The target is the GST C-terminal domain of human valine--tRNA ligase.

Target sequence: GSRAAVLVQQWVSYADTELIPAACGATLPALGLRSSAQDPQAVLGALGRALSPLEEWLRLHTYLAGEAPTLADLAAVTALLLPFRYVLDPPARRIWNNVTRWFVTCVRQPEFRAVLGEVVLYSGARPLSHQ

Starting nanobody, numbered sequentially along its chain: EVQLVESGGRLVRTGGSLRLSCAASGFTSSISYMGWFRQAPGKEREVVAAINRSGGGTWHADFVKGRFTISRDNAKNTVYLQMNSLKPEDTAVYYCAAGRGVGSVILPEGYDYWGQGTQVTVSS

Co-folded model of the target and the binder:
């Protein structure tokens, strides 16, 4: 297969094995929907560790596998829907700037909207679960 | 396992400038972001600015915007706070901090490692 196809498989696997577990671990307890045995700071730490390779890669790349979106981008964006909806507030999005730029770029495109619908980012001051 | 050492705090006149440094050592690969906090006598510790690992993502508190700038030199594992147009209200102990997660970058609870602090005093 092509180098692009290998890169797609690697990022899809990363989304499934690293991003999804960290995102769920950090998001569900923060919403009060799951009791976590882990300390809240530990689950946010796990999310940070999962985001770091993604942030570093996206500093130098438009999409995960090249100059156009692929299944890798859809898988990774899907894994991060809950963190962007409930955890990553505006100050955090300034810190995770390349992941945020990439996420917003992807979710605004027609092919992503067709799969994901409208995507709402966390406003910070008034999370939906507390209104 | 991560040590943070601040330096550069001193007495300066109102309107003056000062640069603070924070050297990080130890297991620094675990750090996702770093920040500067300050604490004036009788007040709670408050965030001043934060910066990501690469240095490209930054956040500054509104009360310092346009006057203070956070930056970093990754070759030296050092984060800086350039402080311009200093006011007596900026008098405080300034702390460097480092966080491993995605937690709140504006709250002390989002940071796992702290330096000892460096005193900045701005005279009239």
């Amino acid at each position: 297969g092509s180098r692009a196809a290998v890169l797609v498989q690697q990022w899809v696997s990363y989304a499934d094995t690293e991003l999804i577990p960290a995102a769920c671990g950090a998001t569900l307890p923060a919403l009060g929907l799951r009791s976590s045995a882990q300390d809240p700071q530990a689950v946010l730490g796990a999310l940070g560790r999962a985001l770091s390779p993604l942030e570093e890669w996206l500093r130098l790349h438009t999409y995960l596998a090249g100059e156009a979106p692929t299944l890798a981008d859809l898988a990774a964006v899907t894994a991060l829907l809950l963190p962007f909806r409930y955890v990553l507030d505006p100050p955090a999005r300034r810190i995770w700037n390349n992941v945020t730029r990439w996420f917003v770029t992807c979710v605004r495109q027609p092919e992503f909207r067709a799969v994901l619908g409208e995507v709402v980012l966390y406003s910070g001051a008034r999370p939906l679960s507390h209104q | 396992e991560v040590q943070l050492v601040e330096s550069g705090g001193r007495l300066v006149r109102t309107g003056g400038s000062l640069r603070l440094s924070c050297a990080a050592s130890g297991f620094t690969s675990s750090i996702s972001y770093m920040g500067w906090f300050r604490q004036a006598p009788g007040k709670e510790r408050e965030v001043v600015a934060a910066i990501n690992r690469s240095g490209g993502g930054t956040w500054h508190a509104d009360f310092v915007k346009g006057r203070f700038t956070i930056s970093r030199d990754n070759a030296k594992n050092t984060v800086y706070l350039q402080m311009n147009s200093l006011k007596p209200e900026d008098t405080a102990v300034y702390y460097c901090a480092a966080g491993r997660g995605v937690g709140s970058v504006i709250l002390p609870e989002g940071y796992d490692y702290w330096g000892q602090g460096t005193q900045v005093t701005v005279s009239s």

Every structure and outcome here comes from computational prediction, not from measurement.

Is swapping the binder's glycine 103 to serine predicted to harm or help the complex?

Result: It helps, and this mutant becomes the current lead. Gly103, in CDR3, only grazes target Leu44, whereas serine rests against target Val87. The gain probably comes from placing a side chain where there was none.

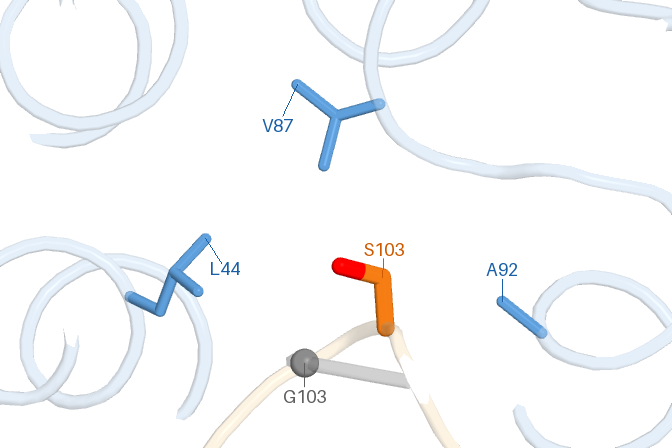
Binder glycine 103 to serine, with the old residue gray, the new one orange, and target Leu44, Val87 and Ala92 blue. Here and below, any dashes link polar atoms that lie close in one sampled model; the discussion ignores those that don't recur across predictions.

Do the binder swaps alanine 50 to isoleucine, glycine 56 to tyrosine and valine 102 to leucine help, hurt or leave predicted binding alone?

Result: They hurt badly, and the current lead stays. In CDR2, Ile50 settles against target Ile95 and Tyr56 against target Arg59, where the smaller originals made little contact. In CDR3, Leu102 adds target Leu44 to valine's hydrophobic partners but loses the backbone hydrogen bond to target Trp96. Added packing does not guarantee a better design, though no single swap can be blamed.

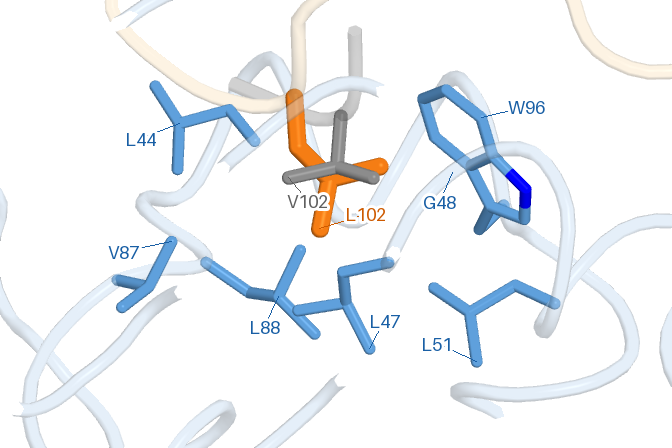
Binder valine 102 to leucine, among target Leu44, Leu47, Leu51, Leu88 and Trp96.

What happens to predicted affinity on changing arginine 53 to asparagine, glycine 56 to tyrosine and tryptophan 59 to tyrosine in CDR2?

Result: It falls, so the swaps are dropped. Tyr59 keeps tryptophan's contacts with target Pro91 and Arg94, Asn53 remains peripheral, and Tyr56 again meets target Arg59. Binder Asn52 loses its hydrogen bond to target Asn97, as it does in the previous mutant. That makes the shared Tyr56 a suspect, without proving it responsible.

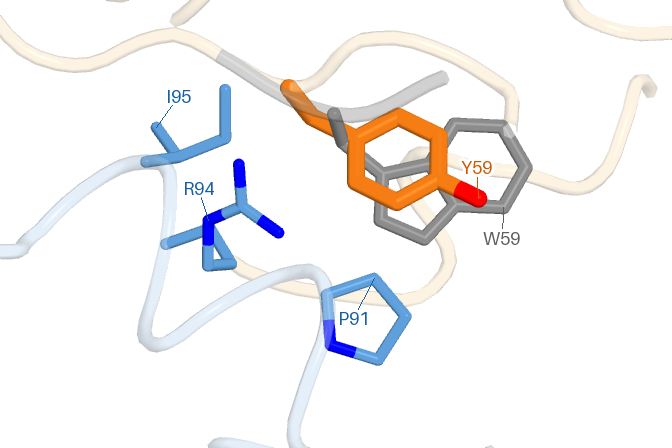
Binder tryptophan 59 to tyrosine, beside target Pro91, Arg94 and Ile95.

Is isoleucine 106 to threonine, in CDR3, harmful or helpful to the modelled complex?

Result: Neither; it is roughly neutral and is not kept. Both side chains lie against target Pro91, so a smaller, more polar branched residue seems sufficient for this contact.

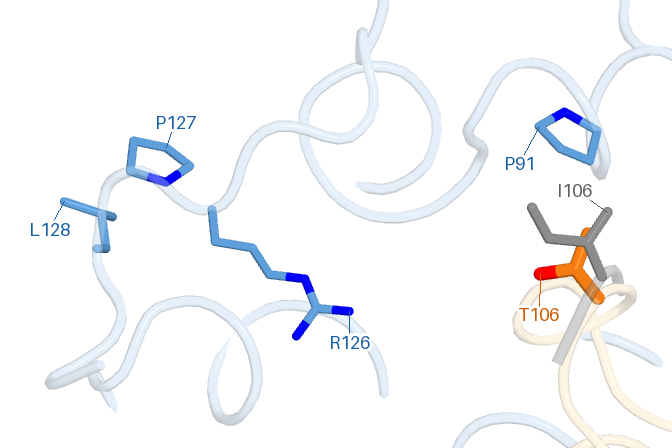
Binder isoleucine 106 to threonine, near target Pro91, Arg126, Pro127 and Leu128.

How does tryptophan 59 to glutamate, in CDR2, rate in the prediction: helpful, harmful or neutral?

Result: About neutral, so the current lead stands. Tryptophan leans on target Pro91 and Arg94. Glutamate keeps the proline contact and forms a salt bridge with the arginine, which may make up for the lost aromatic surface.

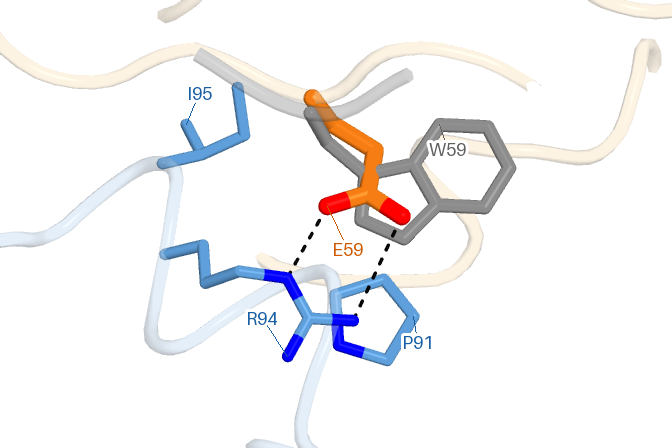
Binder tryptophan 59 to glutamate, beside target Pro91, Arg94 and Ile95.

What do the binder swaps tryptophan 59 to leucine, serine 103 to leucine and isoleucine 106 to methionine do to predicted affinity?

Result: They lower it sharply and are discarded. All three positions keep their partners, while Leu59 adds target Ile95 and Leu103 adds target Leu44. However, binder Val102 loses its backbone hydrogen bond to target Trp96, and binder Val105 leaves target Ala92. The new shapes may displace CDR3, but their separate effects are unknown.

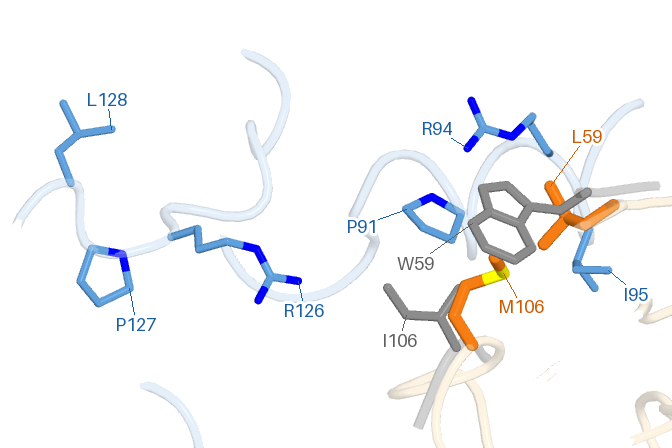
Binder tryptophan 59 to leucine and isoleucine 106 to methionine, with target Pro91, Arg94, Ile95 and Pro127.

Are the binder swaps serine 32 to asparagine, arginine 100 to glycine and leucine 107 to valine expected to harm or help the complex?

Result: Neither, and the current lead is retained. In CDR1, Asn32 stays against target Trp96 and adds a hydrogen bond to target Ser52. In CDR3, Gly100 skims the surface much as arginine did, and Val107 reaches target Leu128 and His130. Binder Val102 loses its hold on target Trp96, so gains and losses may cancel.

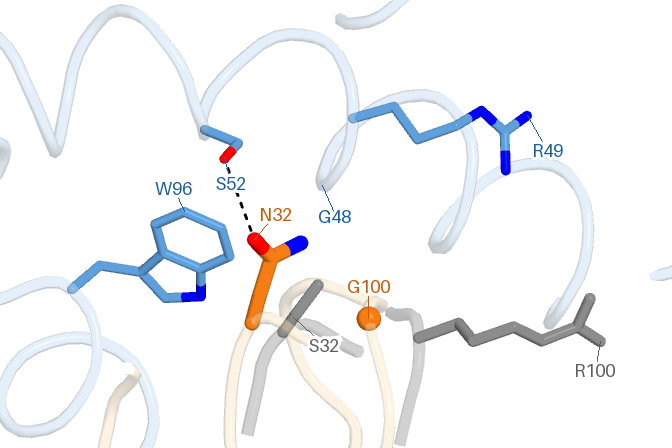
Binder serine 32 to asparagine and arginine 100 to glycine, with target Gly48, Arg49, Ser52 and Trp96.

Does serine 32 to isoleucine, in CDR1, help, hurt or make no difference to predicted binding?

Result: It hurts, and serine stays. Isoleucine keeps the contact with target Trp96 and adds target Gly48, but binder Tyr33 parts from target Ile95 and binder Asn52 loses its bond to target Asn97. A branched hydrophobic group against this helix may push neighboring binder residues out of position.

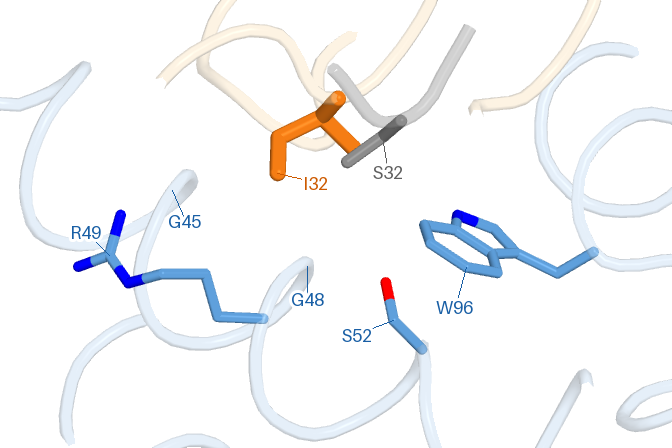
Binder serine 32 to isoleucine, facing target Gly48, Ser52 and Trp96.

How does predicted affinity respond to serine 103 to asparagine, isoleucine 106 to threonine and leucine 107 to valine, all in CDR3?

Result: It rises slightly, and all three swaps enter the current lead. Asn103 keeps serine's contact with target Val87 and adds a hydrogen bond to that residue's backbone. Thr106 still meets target Pro91, and Val107 has no stable partner. Since Thr106 alone is neutral, the new bond is a plausible contributor, though it is not tested separately.

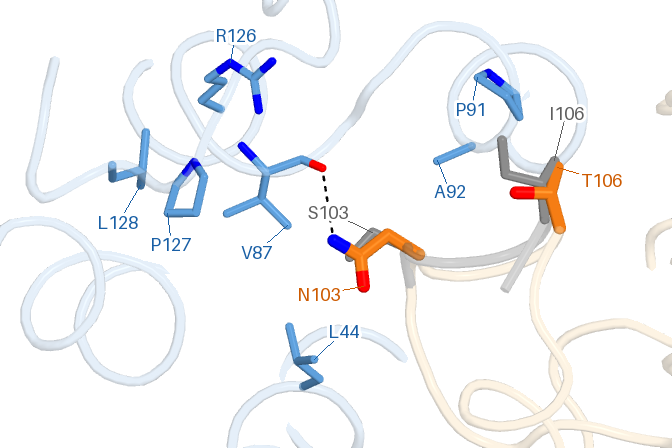
Binder serine 103 to asparagine and isoleucine 106 to threonine, with target Leu44, Val87 and Pro91.

Is it harmful or helpful to the modelled complex to change the binder's serine 32 to isoleucine, asparagine 103 to serine and aspartate 112 to glutamine?

Result: Harmful, so none is kept. Gln112, in CDR3, gains a hydrogen bond to target Gln41 that aspartate lacked, and Ile32 still touches target Trp96. But Ser103 gives up the bond to target Val87, and binder Asn52 loses its bond to the backbone of target Ile95. Ile32, unfavorable alone, probably contributes.

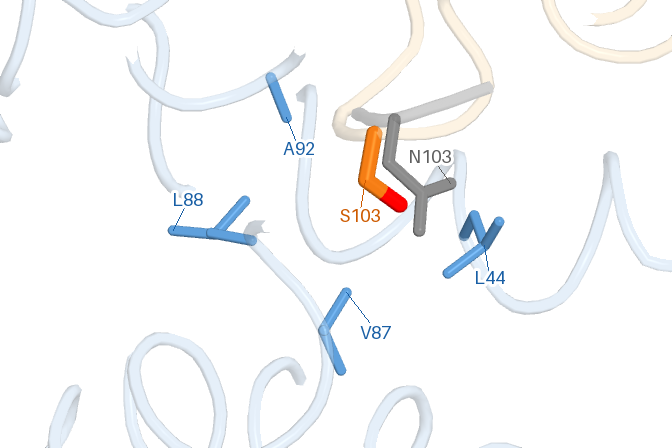
Binder asparagine 103 to serine, near target Leu44, Val87, Leu88 and Ala92.

Is valine 105 to glutamine, in CDR3, predicted to help, hurt or be neutral?

Result: It hurts, and valine remains. Valine sits against target Pro91 and Ile95, while glutamine trades the proline for target Ala92. Binder Thr58 also loses its backbone hydrogen bond to target Arg94. This nonpolar patch appears to suit a compact hydrophobic side chain better than a long polar one.

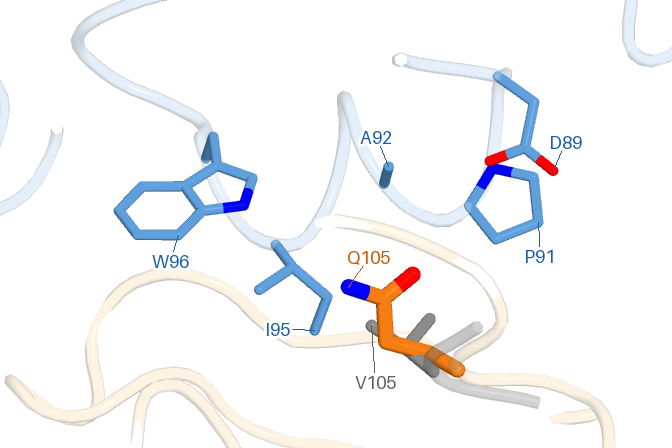
Binder valine 105 to glutamine, beside target Pro91, Ala92 and Ile95.

What is the predicted effect on affinity of changing the binder's serine 32 to isoleucine, asparagine 103 to serine and threonine 106 to isoleucine?

Result: A large drop, leaving the current lead in place. Ile32 presses on target Gly48 and Trp96, and binder Tyr33 again separates from target Ile95. Ser103 loses the bond to target Val87 and moves to target Leu44, while Ile106 keeps target Pro91. Ile32 is again a likely contributor, but the contacts do not explain why this loss is so large.

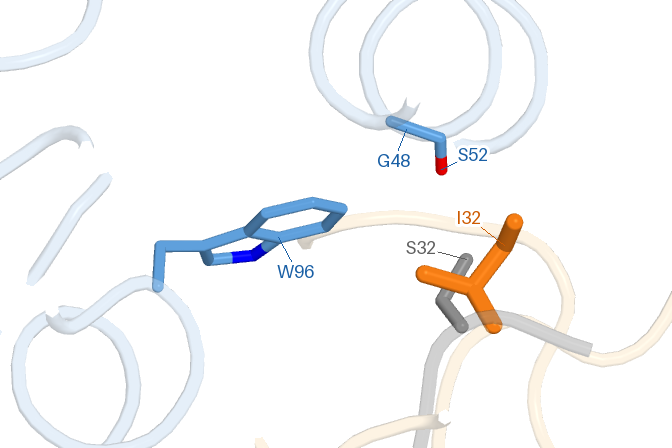
Binder serine 32 to isoleucine, with target Gly48, Ser52 and Trp96.

Does the prediction find asparagine 52 to isoleucine, in CDR2, harmful or helpful?

Result: Harmful, so asparagine stays. Its amide forms hydrogen bonds with target Asn97 and the backbone of target Ile95. Isoleucine lies against target Glu55, Ile95 and Trp96, but its side chain can make neither bond, and the added packing apparently fails to compensate.

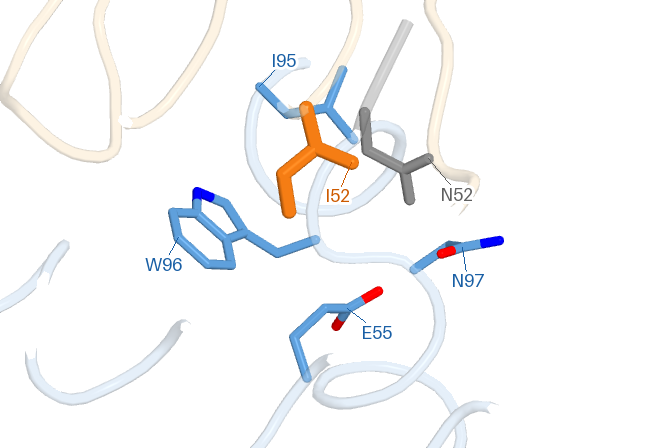
Binder asparagine 52 to isoleucine, among target Glu55, Ile95, Trp96 and Asn97.

Does asparagine 103 to valine, in CDR3, help, hurt or leave predicted binding unchanged?

Result: It helps, and this mutant becomes the current lead. Valine gives up asparagine's hydrogen bond and contact with target Val87, nestling instead against target Leu44 and Leu47, which binder Val102 releases. Binder Tyr33 also gains target Trp96, and binder Ala50 gains target Ile95. A compact hydrophobic fit between the leucines seems worth more here than the polar bond.

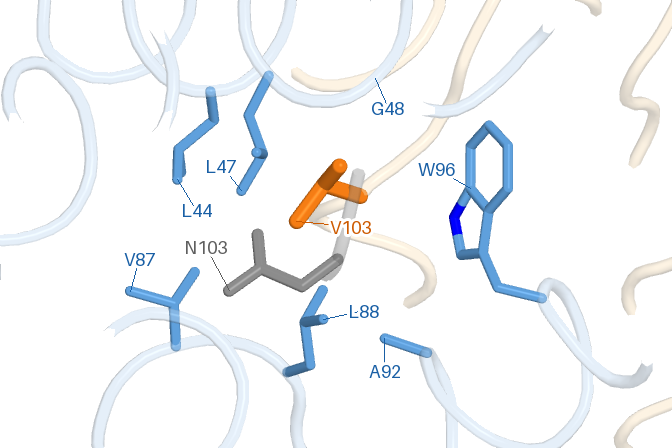
Binder asparagine 103 to valine, among target Leu44, Leu47, Val87 and Trp96.

What does aspartate 112 to asparagine, in CDR3, do to predicted affinity?

Result: It lowers it, and aspartate is retained. Aspartate has no lasting target contact, and asparagine only brushes target Gln41, so local contacts do not explain the loss. Binder Tyr33 and Ala50 both come away from target Ile95, suggesting an indirect effect of removing the charge.

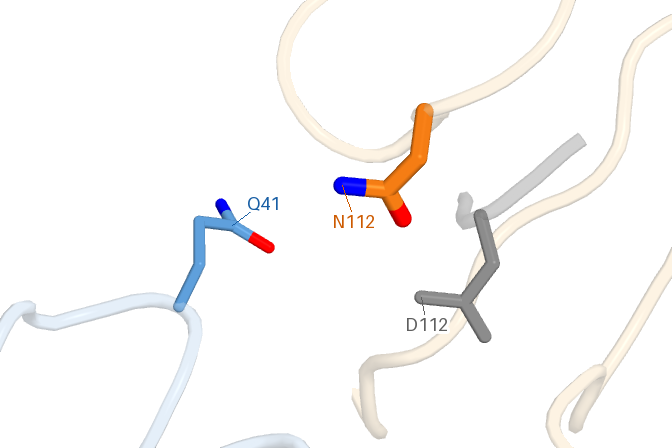
Binder aspartate 112 to asparagine, near target Gln41.

The best design overall carries glycine 103 to valine, isoleucine 106 to threonine and leucine 107 to valine. It is predicted to be far better than the starting nanobody, and its interface is modelled with confidence.

Final sequence: EVQLVESGGRLVRTGGSLRLSCAASGFTSSISYMGWFRQAPGKEREVVAAINRSGGGTWHADFVKGRFTISRDNAKNTVYLQMNSLKPEDTAVYYCAAGRGVVSVTVPEGYDYWGQGTQVTVSS

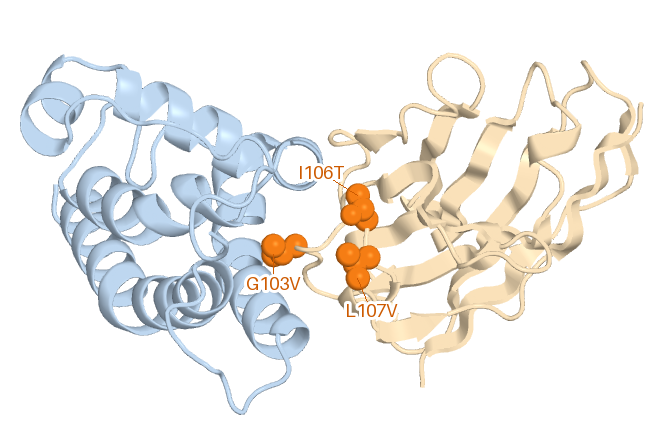
The whole final complex, with the target pale blue, the binder pale orange, and the changed binder side chains Val103, Thr106 and Val107 as orange spheres.

Against this target, the predictions favor compact hydrophobic side chains in CDR3: Val103 against target Leu44 and Leu47, and Val105 against target Pro91, Ala92 and Ile95. Binder Tyr33 covers target Ile95 and Trp96, while the backbone of binder Val102 bonds to that tryptophan. At binder position 52 they favor asparagine, whose amide reaches target Asn97 and the backbone of target Ile95.

There is more freedom around target Pro91 and Arg94, where binder position 59 accepts tryptophan or glutamate and position 106 accepts isoleucine or threonine. Elsewhere in the binder, the predictions argue against isoleucine at 32 or 52, glutamine at 105 and asparagine in place of Asp112. Tyrosine at 56 is also doubtful, though it appears only in combinations. Throughout, they tend to disfavor extra bulk that comes at the cost of the hydrogen bonds around target Ile95, Trp96 and Asn97.